# Side-chain swaps in a minibinder against a NusG-like protein

## The starting interface

The starting design is a 73-residue minibinder that lays two helices against a bacterial NusG-like N-terminal domain-containing protein. All structures and binding effects described here are computed predictions, not laboratory measurements.

Target sequence: MLKVSENPPMVWPEDQSIADFVGTWWVAHTKARNEKAMAWQLVNKRVPYFLPMTWKVSRKSGRTLRSLLPLFPGYVFFCGGQAERLEALKTNRAAAIIPVVDQVRLVRELQPIETVLQLGKPVVPHDYLKVGQRCRVIAGPLMGTEGLIVRTPKETRLVLQVEMLGQAASVEIDYDMVEKIDD

Starting binder sequence: KKKEEIRDLINSFFSSLKNRLKKLSDILSDIRKRVGEVSEEGVEKEESIVITNFIATTILQYKKFLSKLRRIQ

Predicted structure:
């Protein structure tokens, strides 16, 4: 499971986007380190899912090693009807199936994360922000996305939050590609 | 050449919508089959959630479609 070719796809079916999925969204809170195994079972059970993952670089014996790891550890997002929910339970890899209170918000929050991952841009976990400058992306492949902007002397990052998890991810973005949105 | 790109984009959008409508129909049919196992109120609530999600994601797909059209022109 450590080789790139042995990782499950981040989105299944692979020829779709999460916005193509039809049904109700749920979040599986998986047992420890079971995200990839559950994703493979969802493929076999034909349950549409999203498992966002990011590269983690480590060094061992002078060599650089890269592992593809869940962006939000312990969570797999899936979509369908009651039959799909049952199949997810039958995996025995979820400690809980979490209902999604705001379905529309979840999809809106996950879609830019999916886009960034499809583009191969570095995406990293980020602290969930209670306050920050809201912005809208006005250019490039993330055009129309709303998020929070965090600037440091070295870079500007777009913070994409997932409210129901209280977690976030960030990606480097040119400040010229965003416009501030009034509070 | 631009006309061909626009036609392909339109065809892709509507092909995706057609597939999603088929899935919606299948899911709604499955929900309706459970009327005897679940209250009528429970069936209606489940249908409402699925339809609302479908509308919301269709709007997202439409916005993405419009964005792609603007890039061609």

The binder's Arg20, Lys23, Leu24 and Ile27 on helix 1, together with Phe54 on helix 2, gather around Val22 in a target loop. Helix 2 continues past the target's Gln103, Val104, Ala19 and Asp20, and reaches the backbone of target Gly140. Each mutant carries swaps in the binder and is compared with the baseline, the best design up to that point.

## Helix 1 and the Val22 loop

Leu24Trp replaces a leucine that rests against the target's Val22. The mutant is a far poorer predicted binder, and no reliable pose emerges. The indole ring is probably too bulky for a spot already shared by several side chains.

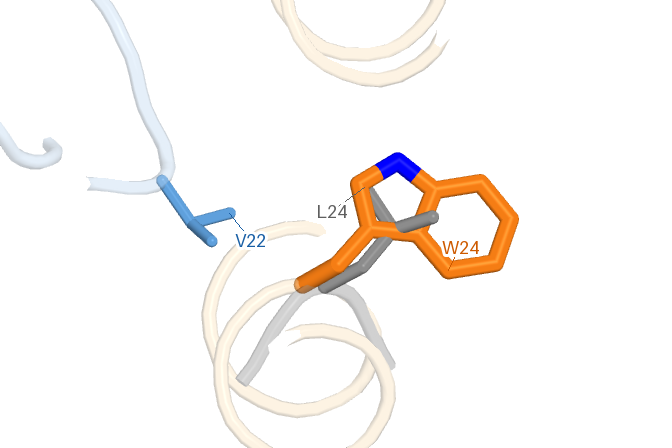
Leu24Trp beside target Val22, with the old side chain in gray, the new one in orange and target residues in blue. Only one of the repeated predictions is pictured each time, with dashes for its possible hydrogen bonds; the text counts only contacts that most of the models share.

Lys18Ser changes a helix 1 residue that has no lasting contact with the target. It is predicted to impair binding, and the placement of the binder becomes uncertain. The contacts do not explain this, although serine is generally less favorable in a helix than lysine.

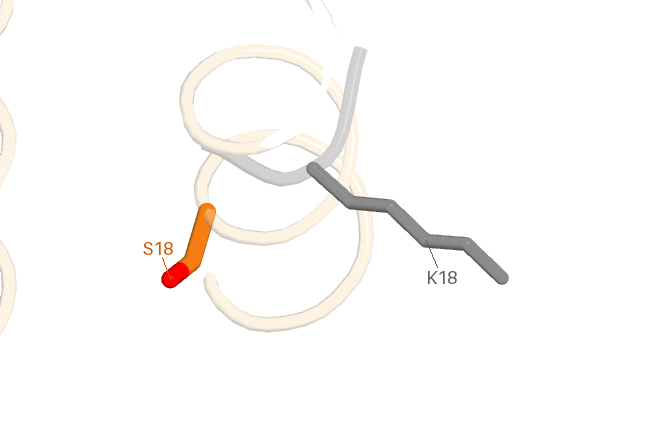
Lys18Ser overlaid on the earlier design's pose, with no target residue near enough to draw.

## Helix 2 and its neighbors

Lys64Gln removes a positive charge from a helix 2 position that makes no steady contact. This mutant is a better predicted binder and becomes the baseline. The glutamine only grazes the target's Gln111, so the benefit may owe more to shedding a charge near the target helix that carries Arg108.

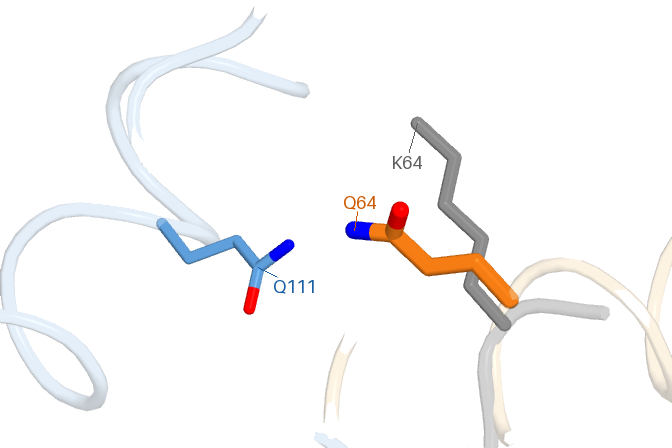
Lys64Gln and target Gln111.

Leu24Tyr/Phe54Glu/Leu60Met/Arg70His alters both helices. The binder's Leu24 and Phe54 lie against target Val22, Leu60 brushes target Val107 and Gln111, and Arg70 has no regular partner. Predicted binding is greatly impaired, with no dependable pose. No single swap can be blamed, but a larger ring and a carboxylate both seem ill suited to the nonpolar cluster around the valine.

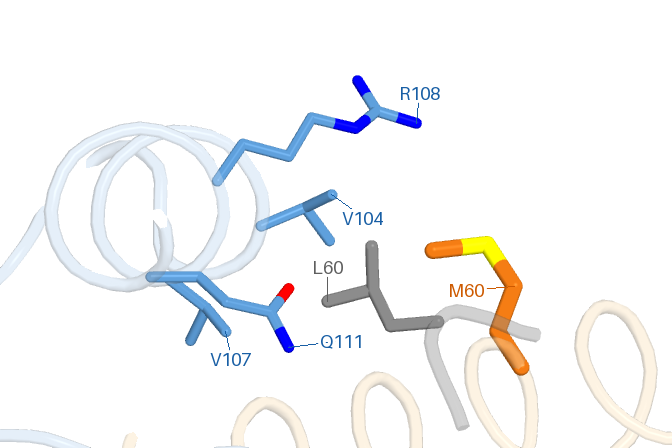
Leu60Met overlaid on the earlier design's pose, with target Val104, Val107, Arg108 and Gln111.

In Leu24Asn/Thr57Met/Leu60Arg/Gln61Val, the same two leucines change along with Thr57 and Gln61. The latter pair contact the target's Ala19, and Gln61 also hydrogen-bonds to target Asp20. The result is a much poorer predicted binder that cannot be placed with confidence. Asparagine may cover target Val22 poorly, and the new arginine may be repelled by target Arg108, but these effects are not separated.

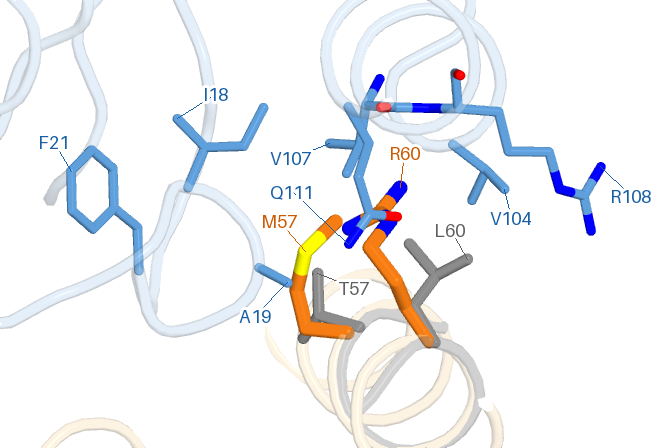
Thr57Met and Leu60Arg overlaid on the earlier design's pose, with target residues including Ala19, Val104, Arg108 and Gln111.

Gln61Tyr/Gln64Ile/Arg70Ile/Arg71Phe makes the far end of helix 2 more hydrophobic. In the baseline, Gln61 engages target Ala19 and Asp20, Gln64 skims target Gln111, Arg70 is free, and Arg71 lightly touches target Gly140 and Pro141. The combination is predicted to impair binding severely and yields no trustworthy pose. Removing so many polar groups at once may leave this end with little to fix its position.

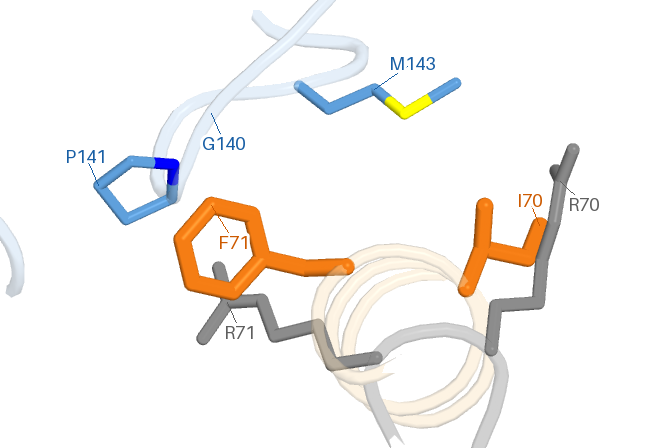
Arg71Phe and Arg70Ile with target Gly140, Pro141 and Met143.

## Position 23 on helix 1

Lys23Asn shortens a side chain that lies along the target's Val22 and, in the starting design, also hydrogen-bonds to target Gln16. The mutant is a far poorer predicted binder, without a well-defined pose. Asparagine is polar but probably lacks the length to cover the valine.

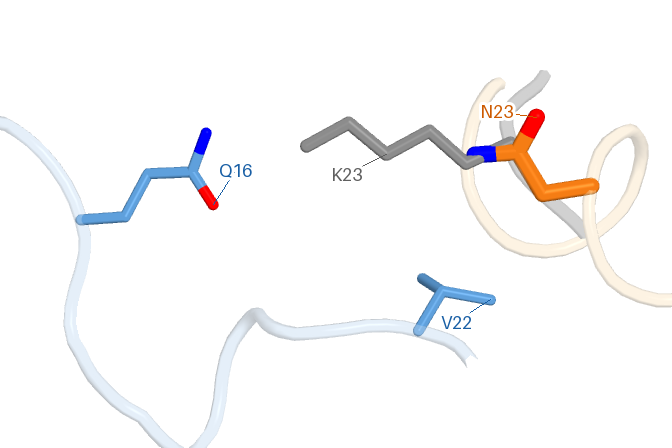
Lys23Asn with target Gln16 and Val22.

Lys23Leu puts a purely nonpolar side chain in place of the same lysine. This too is predicted to impair binding sharply, and the pose is again unresolved. Together the two swaps suggest that the site needs both parts of lysine, a long aliphatic stem and a charged, hydrogen-bonding tip.

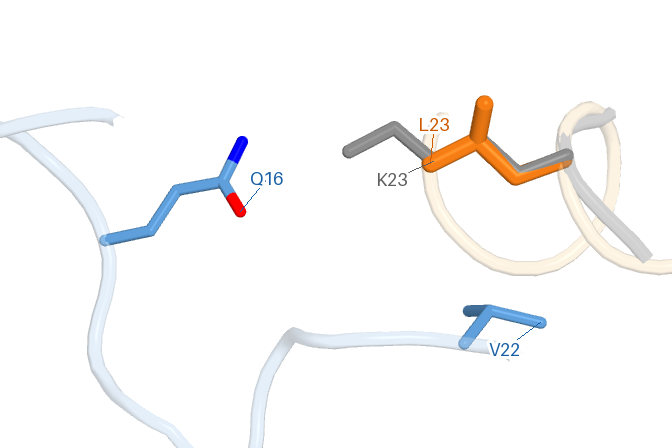
Lys23Leu with target Gln16 and Val22.

## Helix 2 opposite the target's Gln103–Gln111 stretch

Ile49Glu/Leu60Asp introduces acids where Ile49 contacts target Gln103 and Leu60 brushes target Val107 and Gln111. Predicted binding is heavily impaired, and no convincing pose is found. Losing nonpolar surface at both sites may be costly in this baseline, though the pair does not show which swap matters.

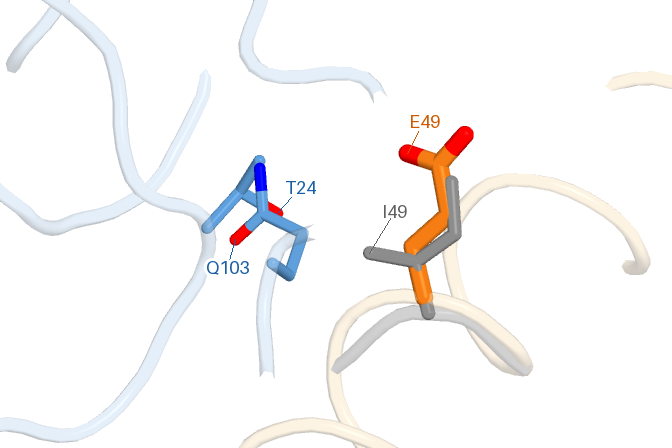
Ile49Glu overlaid on the earlier design's pose, with target Thr24 and Gln103.

Leu9Ala/Leu60Asp pairs the same aspartate with a smaller side chain at Leu9, a helix 1 residue with no steady target contact. It is a much poorer predicted binder whose position remains uncertain. Alanine could weaken the binder's own packing, but the contacts give no clear cause.

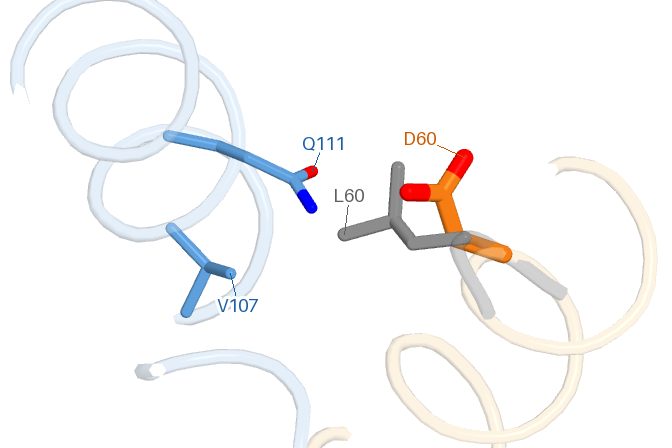
Leu60Asp overlaid on the earlier design's pose, with target Val107 and Gln111.

Asn19Arg/Leu60Asp combines that aspartate with an arginine at Asn19, another helix 1 residue that lacks a target partner. This mutant is a far better predicted binder, and both swaps enter the baseline. The binder's Arg19 forms a salt bridge with target Asp20, while its Asp60 lies against target Val104 and forms a salt bridge with target Arg108.

The pose shifts as well. The binder's Lys23 and Glu46 gain hydrogen bonds to the backbone of target Asp20 and Gln82, respectively, and Ile27 meets target Gly80. In exchange, Arg34 leaves target Gln82, Ile49 leaves target Gln103, and Asn53 loses its hydrogen bond to that glutamine. Since Leu60Asp also appears in two poorer mutants, its value seems to depend on context. Complementary charges on both helices may settle the new pose together.

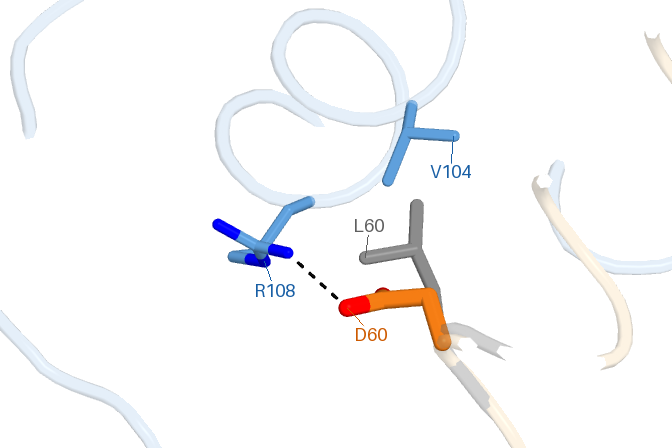
Leu60Asp with target Val104 and Arg108, the earlier binder overlaid on the mutant's pose.

## Helix 2 and the target's strands

Ile49Glu/Thr57Ile/Gln61Leu/Arg71Tyr acts along helix 2. In the shifted pose, Ile49 just reaches target Thr24, Thr57 rests on target Val104, and Gln61 hydrogen-bonds to the backbone of target Ala19. Arg71 contacts target Ile138 and pairs with target Glu179, but sits close to the like charge of target Arg136. The swaps are predicted to improve binding, and all four are carried forward.

The binder's Tyr71 now packs against target Arg136, Ile138 and Glu179 and hydrogen-bonds to both charged residues. Glu49 settles against target Thr24, Ile57 keeps the contact with target Val104, and Leu61 only skims target Ala19 and Gln111. Elsewhere, Gln64 gains a hydrogen bond to target Gln111 and Ile72 meets target Met143. Tyrosine plausibly relieves charge repulsion while keeping polar contacts, and isoleucine suits a valine partner, but neither is tested alone.

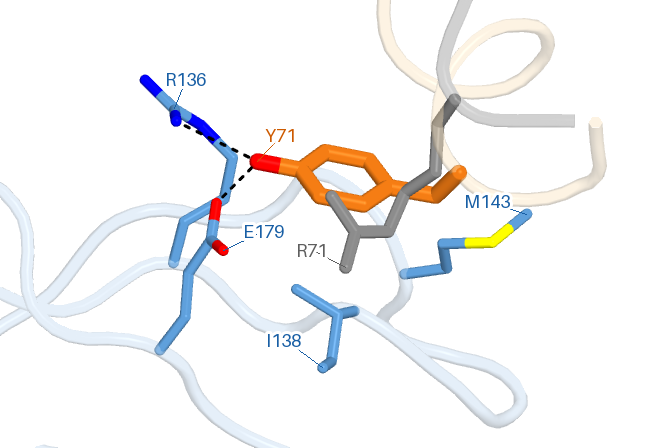
Arg71Tyr with target Arg136, Ile138, Met143 and Glu179.

## Charged and polar positions across both helices

Arg19Leu/Glu46Leu/Phe54Leu/Asp60Glu changes the binder's salt-bridge partners for target Asp20 and Arg108. It also replaces Glu46, which hydrogen-bonds to the backbone of target Gln82, and Phe54, which covers target Val22. Predicted binding is greatly impaired. The pose moves, Leu19 merely grazes target Glu163, and the other new side chains have no steady contact. The binder's Ser16 and Arg20 also lose their contacts with target Asp20, and Lys23 its bond to target Gln16. Several anchors probably fail together, so glutamate at position 60 cannot be judged separately.

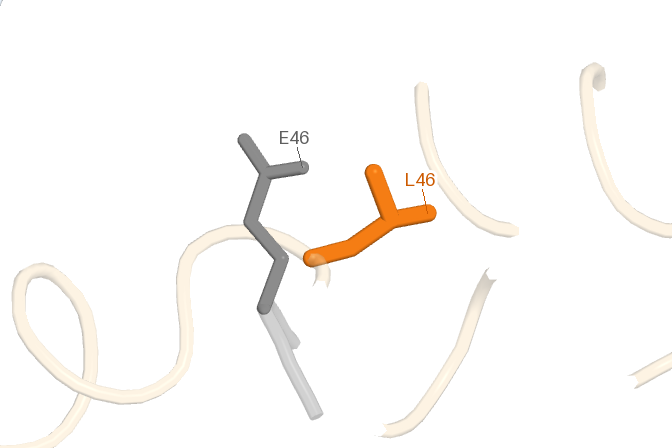
Glu46Leu with the earlier binder overlaid on the mutant's pose and no target residue within drawing range.

Ser16Ile/Lys23Asn replaces a serine that hydrogen-bonds to target Asp20 and a lysine that now engages target Gln16, Val22 and the Asp20 backbone. The mutant is a far poorer predicted binder with no reliable pose. Isoleucine cannot supply the serine's hydrogen bond, and the outcome agrees with that of Lys23Asn alone.

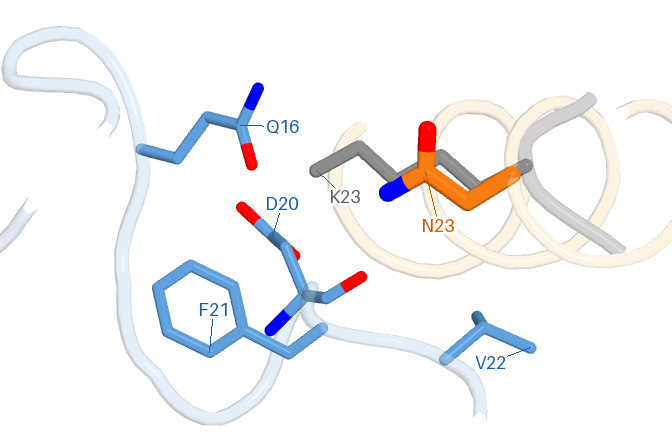
Lys23Asn overlaid on the earlier design's pose, with target Gln16, Asp20, Phe21 and Val22.

Lys18Glu reverses the charge of a residue that still has no steady target contact. It is predicted to impair binding substantially. The glutamate finds no partner either, yet the pose shifts. The binder's Lys23 and Asn53 lose their hydrogen bonds to the backbone of target Asp20 and Gly23, respectively, and Ile27 leaves target Gly80. As with Lys18Ser, the effect appears indirect, perhaps arising from the lost positive charge.

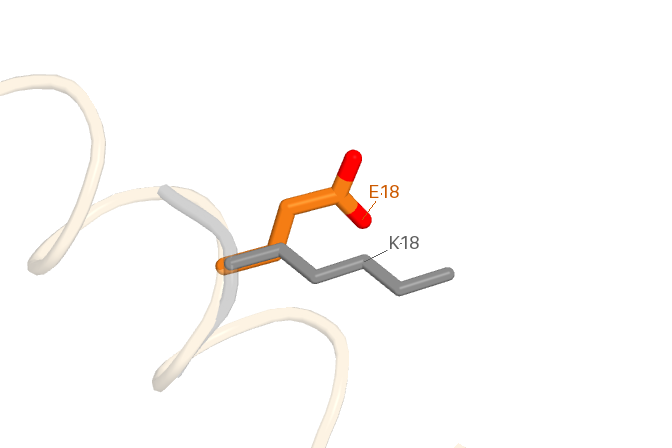
Lys18Glu with the earlier binder overlaid on the mutant's pose and no target residue close enough to show.

Arg20Glu/Lys23Gly removes Lys23 from its contacts with target Gln16, Asp20 and Val22, along with Arg20, which lies against target Asp20 and hydrogen-bonds to the backbone of target Ala19. The result is a much poorer predicted binder that cannot be confidently positioned. Glutamate probably repels the target aspartate, while glycine offers no side chain and may loosen the helix.

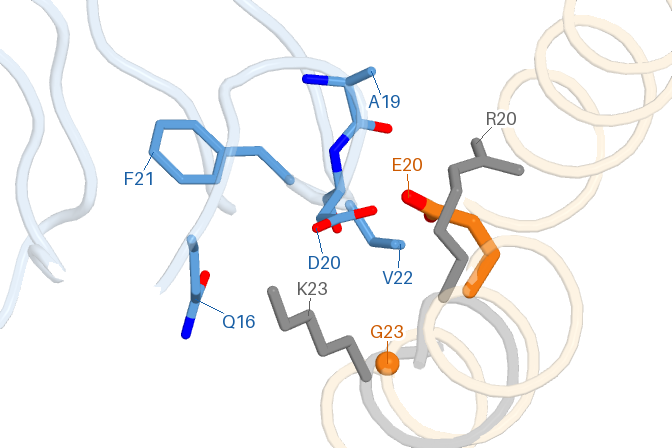
Arg20Glu and Lys23Gly overlaid on the earlier design's pose, with target Gln16, Ala19, Asp20, Phe21 and Val22.

## The resulting interface

The best design carries Asn19Arg/Ile49Glu/Thr57Ile/Leu60Asp/Gln61Leu/Lys64Gln/Arg71Tyr. It is a far better predicted binder than the starting design, and its interface is modelled with confidence.

Final binder sequence: KKKEEIRDLINSFFSSLKRRLKKLSDILSDIRKRVGEVSEEGVEKEESEVITNFIAITIDLYKQFLSKLRYIQ

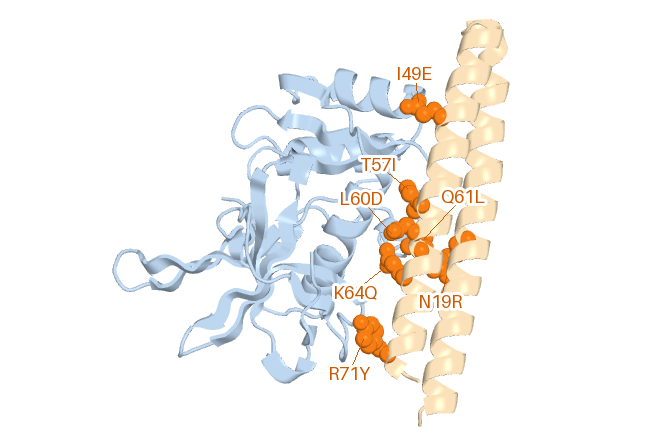
The whole final complex, with the target in pale blue, the binder in pale orange and side chains that differ from the start as orange spheres.

The predictions favor a snug nonpolar cluster around the target's Val22, supplied by the binder's Leu24, Ile27, Phe54 and the stem of Lys23. Around target Asp20 and Gln16 they favor hydrogen-bond donors and positive charge, as in binder Ser16, Arg19, Arg20 and Lys23.

On helix 2, the favored pattern is isoleucine at 57 against target Val104, aspartate at 60 facing target Arg108, and neutral glutamine at 64 beside target Gln111. Tyrosine at 71 spans target Arg136 and Glu179, while Glu46 and Asn53 hold the target backbone at Gln82 and Gly23. The aspartate is favored only in company with binder Arg19, and the isoleucine and tyrosine are supported only as part of a group.

The predictions argue against a bulky ring at binder position 24, a shorter or purely nonpolar side chain at 23, and stripping the polar groups that face target Asp20. They also favor keeping the binder's Lys18, even though it makes no steady contact with the target.